The starting design was a 93-residue minibinder that laid its third helix across a PD(D/E)XK endonuclease domain-containing protein from Acidobacteriota.

Target sequence: MTNEGRDIKNHKKRGEWAELQFMARAAEHGLNVARPWGDSQRYDVGIEYKGRLLRVQVKCTIHKHPDGLAYVSTTRGHNGCGHYTRAQIDFLAVYIAPEDIWYIFPSSVSTTLQWSVYLRPHWKGHKYERYREAWHLLRGKKRRARDASAP

Starting design: SLSSSQKKLLKELRKILEEMIELIAKGKKISSKSKPFKEFRRVLKKIKDPDIKERLFVVGAFFLHAPEVYKDKKERVKKGRKVVKEVFKEILS

Predicted structure:
């Protein structure tokens, strides 16, 4: 058995683990973390900052495309059926577990994605590079803090 | 081992994937709204084995995103045929 926590083969456990990773990382960024009550909610994690609660859906991928250049993740809700709407979530967070890298998509962007998304964390010219580690968006900011404030 | 109903679904999925390769060869673009892609999703939901389902999800995603990586149509067809052949060899072995 195992494996590092980033190589969990069980799909349900991997999803649950990714949610835990998201919450821990959000807390490191000074965000308040909440869980929705019950099982009727369409999002996985609530992020509270300065009185505003944001609804976040978390996805995790361990899969590279066969060309080895991109990771592929689903962008859809329950069993891949439907689009997450702006009425249902505020953000889609995608974890590339083998790389320990997050992409933070506001719902205005995530609703334009197809059934899946390719993510290329090793190419700075990637069209979604601006969403890589974009934790500042959860604070309502449009630009990253300058590197002088980075850890 | 797979049940006979699951094997039938796999054969159906392979046929759909091969149909999408032929559409790409004819110059058609595949999107998540394309009829064969919608059919692929419908049948894929019926696959019970989560590892097989996930492997085929990755293969299906190739058809949506291949133009982001392979600008040449002939290269996309070649890679699509290879990916489909390899995944079914692994699944059915």
């Amino acid at each position: 058995m195992t494996n590092e926590g980033r190589d969990i083969k069980n799909h349900k456990k991997r999803g649950e683990w990714a949610e835990l990773q998201f919450m821990a990382r959000a807390a490191e960024h000074g965000l308040n973390v909440a869980r929705p009550w019950g099982d009727s909610q369409r999002y996985d994690v609530g992020i509270e900052y300065k009185g505003r609660l944001l609804r976040v859906q978390v996805k995790c991928t361990i899969h590279k495309h066969p060309d080895g250049l991109a990771y592929v993740s689903t962008t859809r809700g329950h069993n891949g059926c439907g689009h997450y709407t702006r009425a249902q979530i505020d953000f889609l967070a995608v974890y590339i577990a083998p790389e320990d890298i997050w992409y933070i998509f506001p719902s205005s962007v995530s609703t334009t994605l197809q059934w899946s998304v390719y993510l290329r964390p090793h190419w700075k010219g990637h069209k979604y590079e601006r969403y890589r580690e974009a934790w500042h968006l959860l604070r309502g900011k449009k630009r990253r803090a300058r590197d002088a404030s980075a850890p | 081992s797979l049940s006979s109903s699951q094997k039938k679904l796999l054969k159906e999925l392979r046929k759909i994937l091969e149909e999408m390769i032929e559409l790409i060869a004819k110059g058609k673009k595949i999107s998540s709204k394309s009829k064969p892609f919608k059919e692929f999703r419908r049948v894929l939901k019926k696959i019970k084995d989560p590892d097989i389902k996930e492997r085929l999800f990755v293969v299906g995603a190739f058809f949506l995103h291949a133009p982001e990586v392979y600008k040449d149509k002939k290269e996309r067809v070649k890679k699509g045929r290879k990916v489909v052949k390899e995944v079914f060899k692994e699944i059915l072995s």

Along that helix, binder E54 formed a salt bridge with target R14, F57 and A61 covered the strand carrying target V72, and binder H65 hydrogen-bonded to target S116. Helix 2 leaned on target W115, and helix 4 reached target P66. All structures and effects on binding here were computed, not measured.

Step 1 was S32P+V59A. Binder S32, in a loop, had made a backbone hydrogen bond to target Q114, while V59 in helix 3 had no lasting contact. In predicted binding, the pair roughly matched the starting design, which was retained. Proline still touched Q114 but lost the hydrogen bond, suggesting that this bond counted for little.

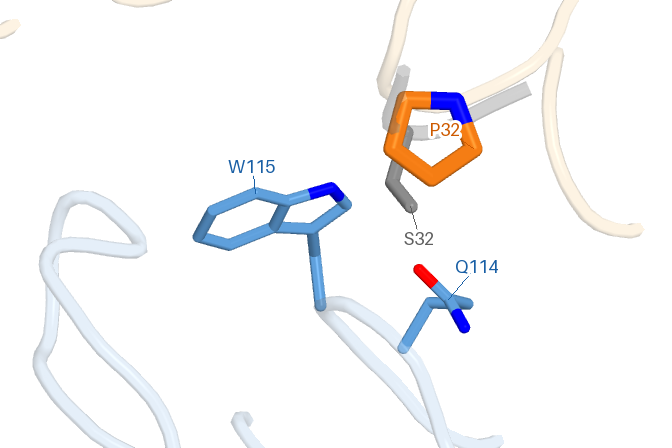
S32P beside target Q114 and W115, with the old side chain gray, the new one orange and target residues blue. In every panel, a dashed line is a polar contact in that particular model; a bond that most other predictions lack is treated as absent in the text.

Step 2 made three swaps in helix 3, D51S+F62Y+L64W. Binder D51 had grazed target H11, F62 had rested on target H65, and L64 on target Q114 and W115. The variant's modelled binding was judged better, and it became the best design so far. S51 made no lasting contact, Y62 lay against target P66, and W64 kept leucine's partners, while binder S32 and L44 lost their contacts. The broad indole may have covered the Q114 and W115 loop more fully, though no swap was tested alone.

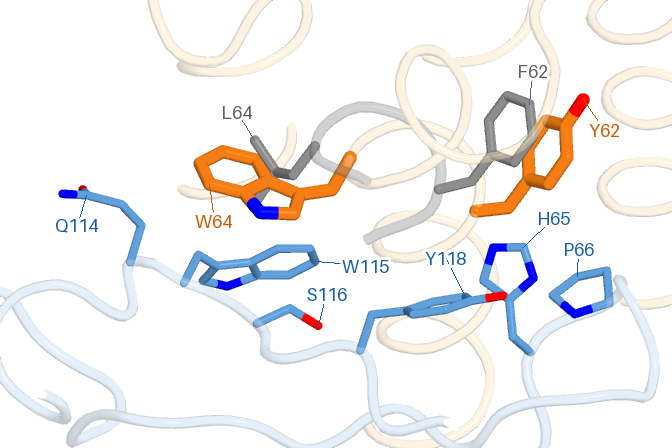
L64W and F62Y with target H65, P66, Q114 and W115.

Step 3 was A61G+W64L, where binder A61 had sat on target V72 and W64 on target Q114 and W115. The pair tended to worsen predicted binding and was dropped. Glycine only brushed the target, leucine packed against W115 alone, and binder F57 lost V72. Both swaps removed nonpolar surface, which probably loosened the middle of the interface.

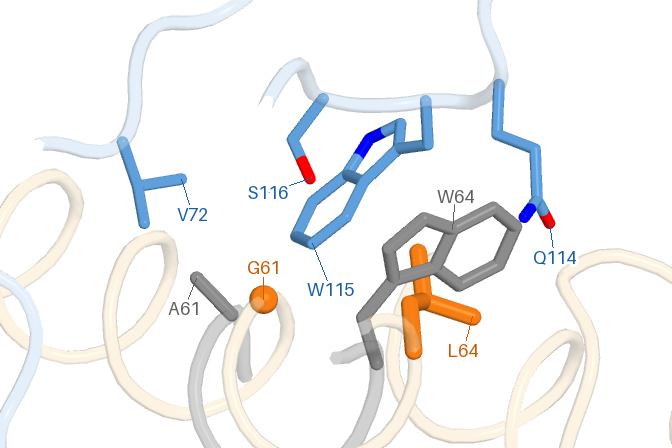
W64L and A61G with target V72, Q114, W115 and S116.

Step 4 combined F57E+H65T+V83A. Binder F57 had spanned target V72 to T74, W115 and S116; binder H65 had lain along target S116 to Y118; and V83 in helix 4 had touched target P66. The set was predicted to underperform the best design so far. The binder shifted: E57 kept only T74 and W115, T65 kept Y118 and hydrogen-bonded to target H65 instead of S116, and A83 hardly reached P66. Putting a charge where an aromatic ring had packed was one plausible cost.

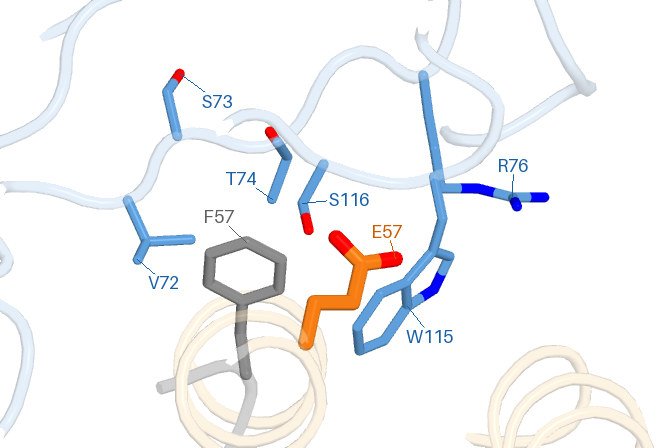
F57E among target V72, S73, T74, W115 and S116.

Step 5 was F37L+E68M+K79Q. Binder F37 in helix 2 had pressed on target W115, E68 in helix 3 had skimmed target K127, and K79 in helix 4 had no regular partner. Computed binding came out far worse, and the binder could not be placed reliably. Losing the aromatic ring beside W115 may have mattered, but there were no contacts to confirm it.

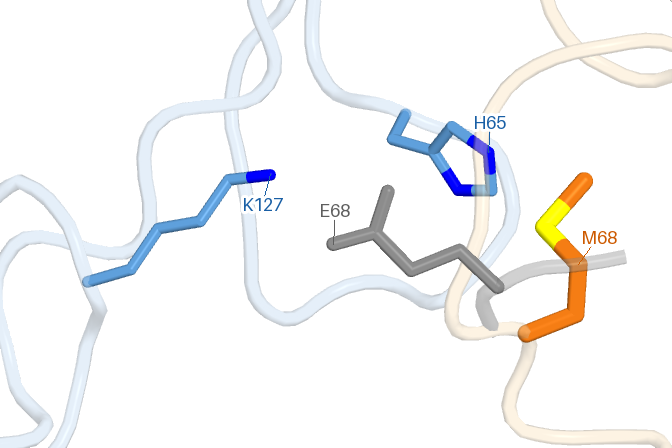
E68M near target H65 and K127, with the variant laid onto the earlier design's pose.

Step 6 tried F57I+A61F+Y70Q. Binder F57 and A61 had shared target V72, and the loop residue Y70 had lightly touched target H65 and D67. These swaps sharply weakened predicted binding and left no trustworthy pose. Since alanine's methyl group already reached V72, a phenyl ring probably lacked room, and isoleucine could hardly have copied the flat face of F57.

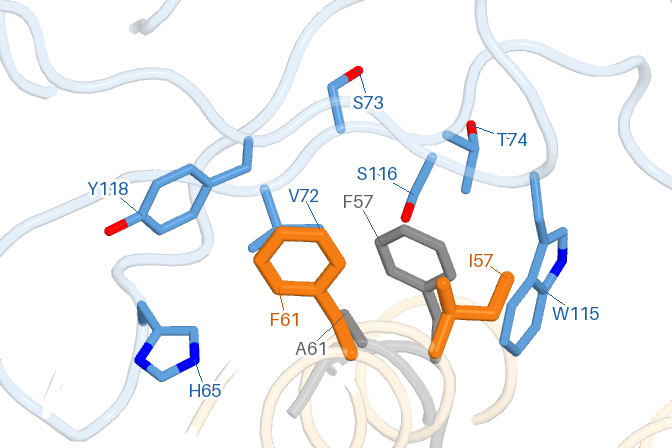
F57I and A61F with target V72, S73, T74, W115 and S116.

Step 7 was E54L+E68I. Binder E54 had hydrogen-bonded to target H11 and H63 and paired with target R14, whereas E68 had only grazed target K127. The pair fell far below the best design so far in the prediction, with no dependable placement. Leucine offered neither charge nor side-chain hydrogen bonds, so the loss of the E54 network was the likelier cause.

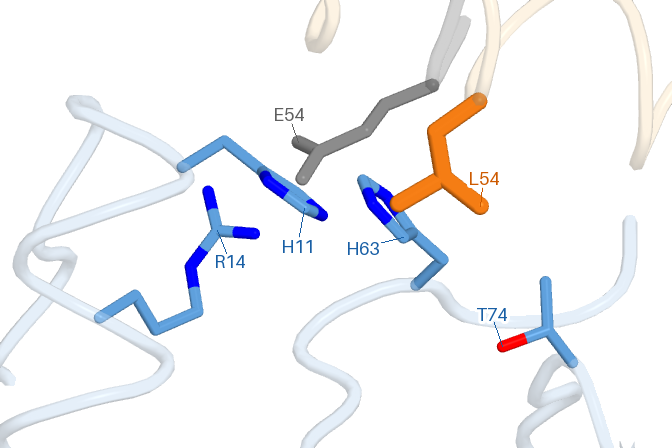
E54L near target H11, R14 and H63, with the variant laid onto the earlier design's pose.

Step 8 introduced K45Y+Y70K. Binder K45 in helix 2 had lain against target H78, and Y70 at the fringe of target H65 and D67. The variant's modelled binding was judged worse. Y45 met target C81 instead, and K70 found no stable partner. Binder F57 and A61 also lost target V72, and W64 lost target Q114, so changes at the rim seemed to have disturbed the central packing.

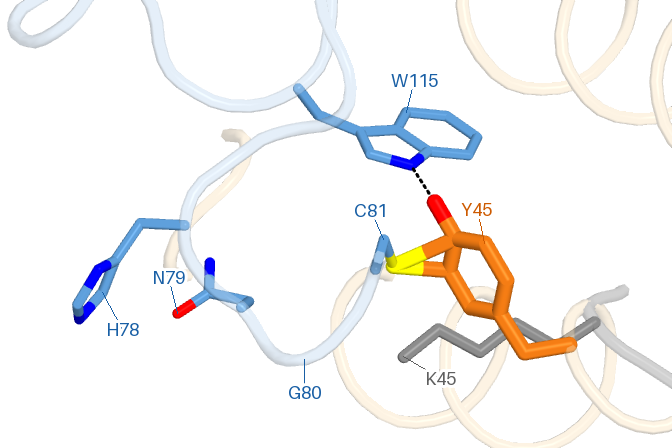
K45Y beside target H78, N79, G80 and C81.

Step 9 was F37H+A61Q, at binder positions that had touched target W115 and V72 respectively. The pair was expected to worsen binding greatly, and no convincing complex emerged. Both swaps put polar groups into nonpolar contacts, and glutamine may also have been too long for the space alanine had filled.

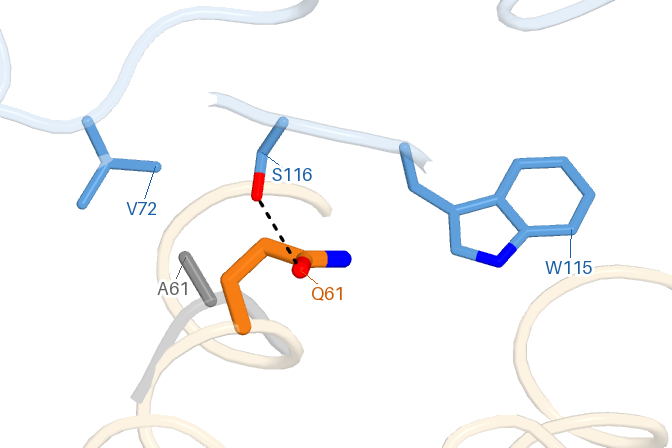
A61Q with target V72, W115 and S116.

Step 10 combined A61W+Y62D+W64S. Binder A61 had faced target V72, Y62 target P66, and W64 target Q114 and W115. The set was predicted to underperform the best design so far by a wide margin, and its placement was uncertain. Crowding at position 61 and the removal of aromatic packing nearby were both plausible causes, but could not be separated.

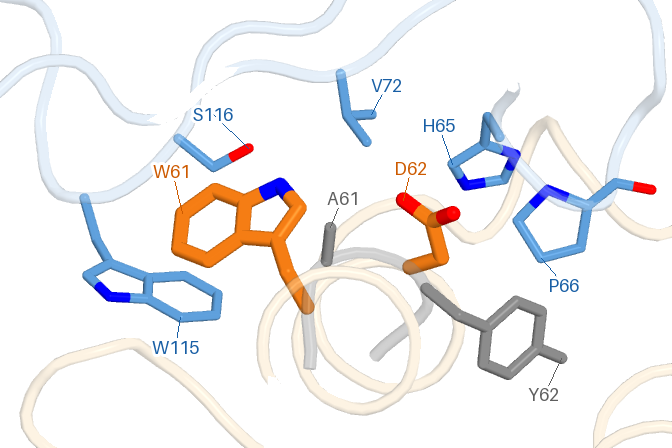
A61W and Y62D near target H65, P66 and V72, with the variant laid onto the earlier design's pose.

Step 11 was K45L+E54P+V83Y. Binder K45 had touched target H78, E54 had engaged target H11, R14 and H63, and V83 had met target P66. Computed binding was judged worse. L45 lost touch with the target, P54 kept only packing against H63, and Y83 stayed on P66. The missing salt bridge and hydrogen bonds again suggested a need for glutamate at position 54.

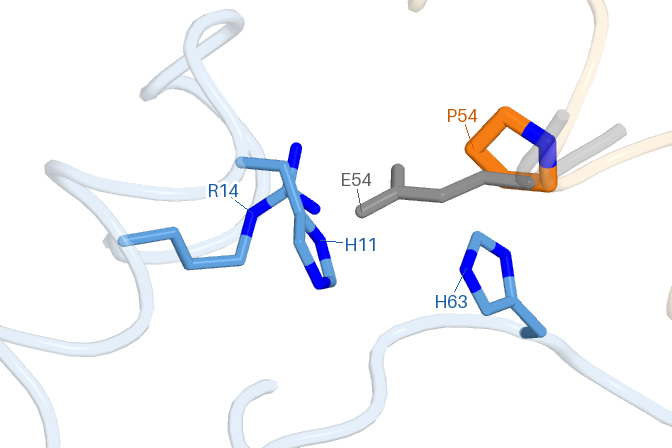
E54P with target H11, R14 and H63.

Step 12 paired W64L+V83A, where binder W64 had covered target Q114 and W115, and V83 had rested on target P66. The swaps tended to lower predicted binding. A83 still reached P66, but L64 gave up Q114, and binder H65 stopped packing against target S116. Step 3 had shown the same losses, which supported a role for tryptophan without isolating it.

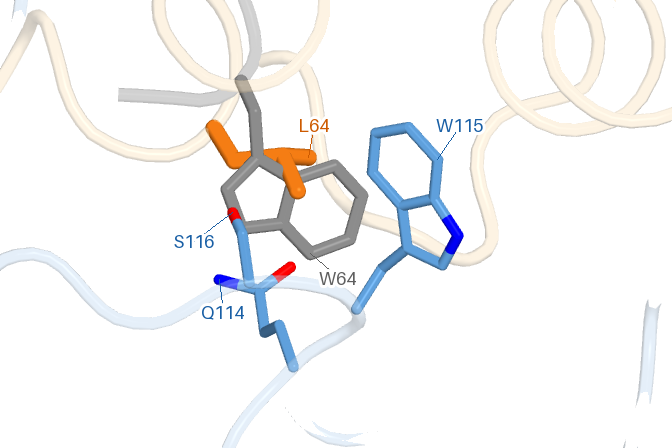
W64L beside target Q114, W115 and S116.

Step 13, still built on the step 2 design, was F57Y+Y62F. Binder F57 had packed across target V72 to T74, W115 and S116, and Y62 against target P66. The pair was predicted to outperform the best design so far by a large margin and replaced it. Y57 kept all that packing and added hydrogen bonds to S116 and to the backbone of S73 and T74. F62 stayed on P66, and binder Y70 settled against target H65. The new hydroxyl at position 57 probably satisfied polar groups that phenylalanine had merely covered, although Y62F may have contributed.

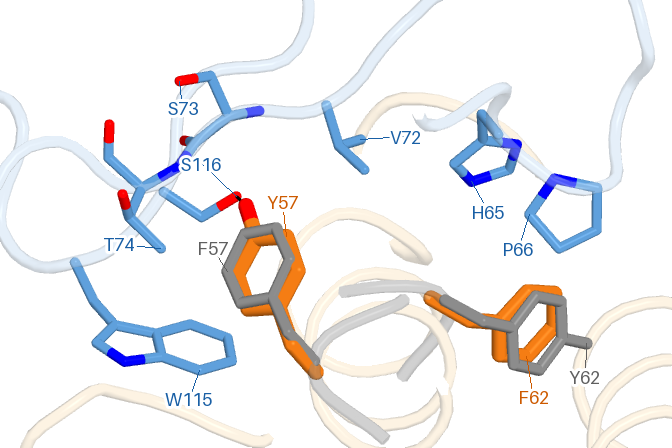
F57Y and Y62F with target P66, V72, S73, T74 and S116.

Step 14 applied A61G+V69Y to that design. Binder A61 had touched target V72, and V69 in helix 3 had nestled among target H65, D67 and Y118. The variant's modelled binding was judged far worse, with no reliable pose. Glycine may have cost packing and helix stability, while tyrosine may have overfilled valine's site.

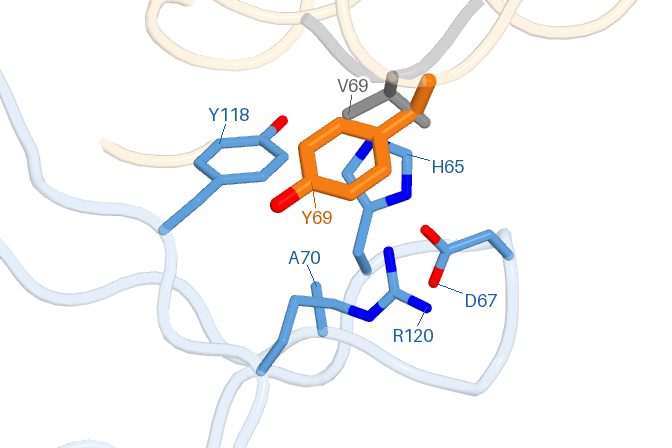
V69Y among target H65, D67 and Y118.

Step 15 was R41E+V83G. Binder R41 in helix 2 had lain against target W115, and V83 against target P66. The pair greatly weakened predicted binding, leaving the binder's position unresolved. Glutamate was presumably a poor substitute for arginine beside an electron-rich indole, and glycine had no side chain to offer P66.

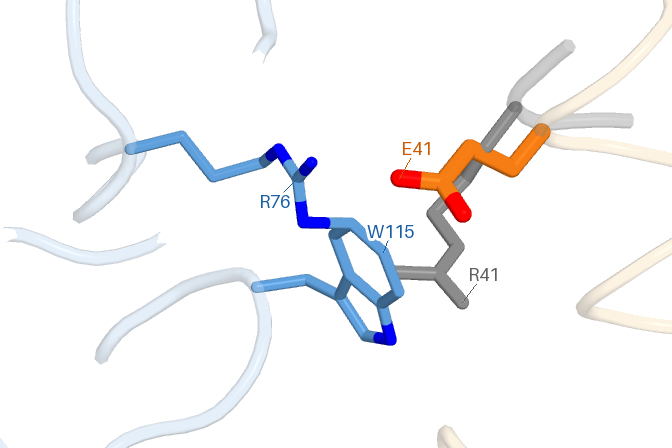
R41E near target R76 and W115.

The best design overall came from step 13 and carried D51S+F57Y+L64W, position 62 having returned to phenylalanine. It was predicted to bind far better than the start, with a confidently modelled interface.

Final design: SLSSSQKKLLKELRKILEEMIELIAKGKKISSKSKPFKEFRRVLKKIKDPSIKERLYVVGAFFWHAPEVYKDKKERVKKGRKVVKEVFKEILS

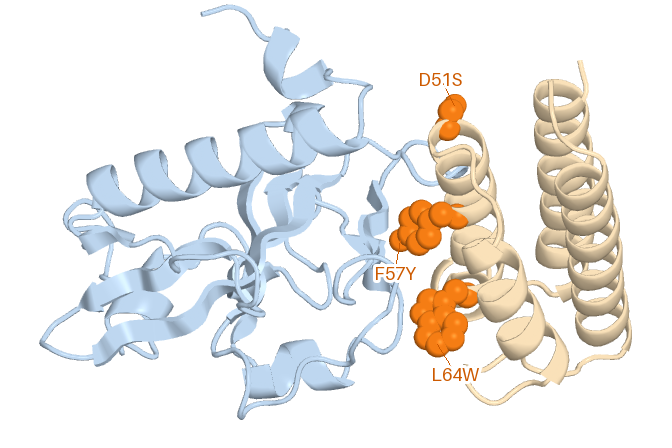
The final complex, with the target pale blue, the binder pale orange and the side chains changed by D51S+F57Y+L64W as orange spheres.

The predictions favored an interface carried by binder helix 3. They preferred glutamate at 54 for target H11, R14 and H63; tyrosine at 57 to pack across the strands and hydrogen-bond to target S73, T74 and S116; alanine at 61 against target V72; and tryptophan at 64 over target Q114 and W115. The best design also kept an aromatic ring at 62 and valine at 83 on target P66, histidine at 65 along target S116 to Y118, a compact valine at 69 beside target Y118, and binder F37 and R41 around target W115.

The predictions disfavored variants with glycine or a large residue at 61, leucine or proline at 54, a nonaromatic residue at 57, or a smaller one at 64, as well as those replacing binder F37, R41, K45, H65, V69 or V83. Because every step changed several residues, these preferences remained inferences, best supported where different combinations pointed the same way.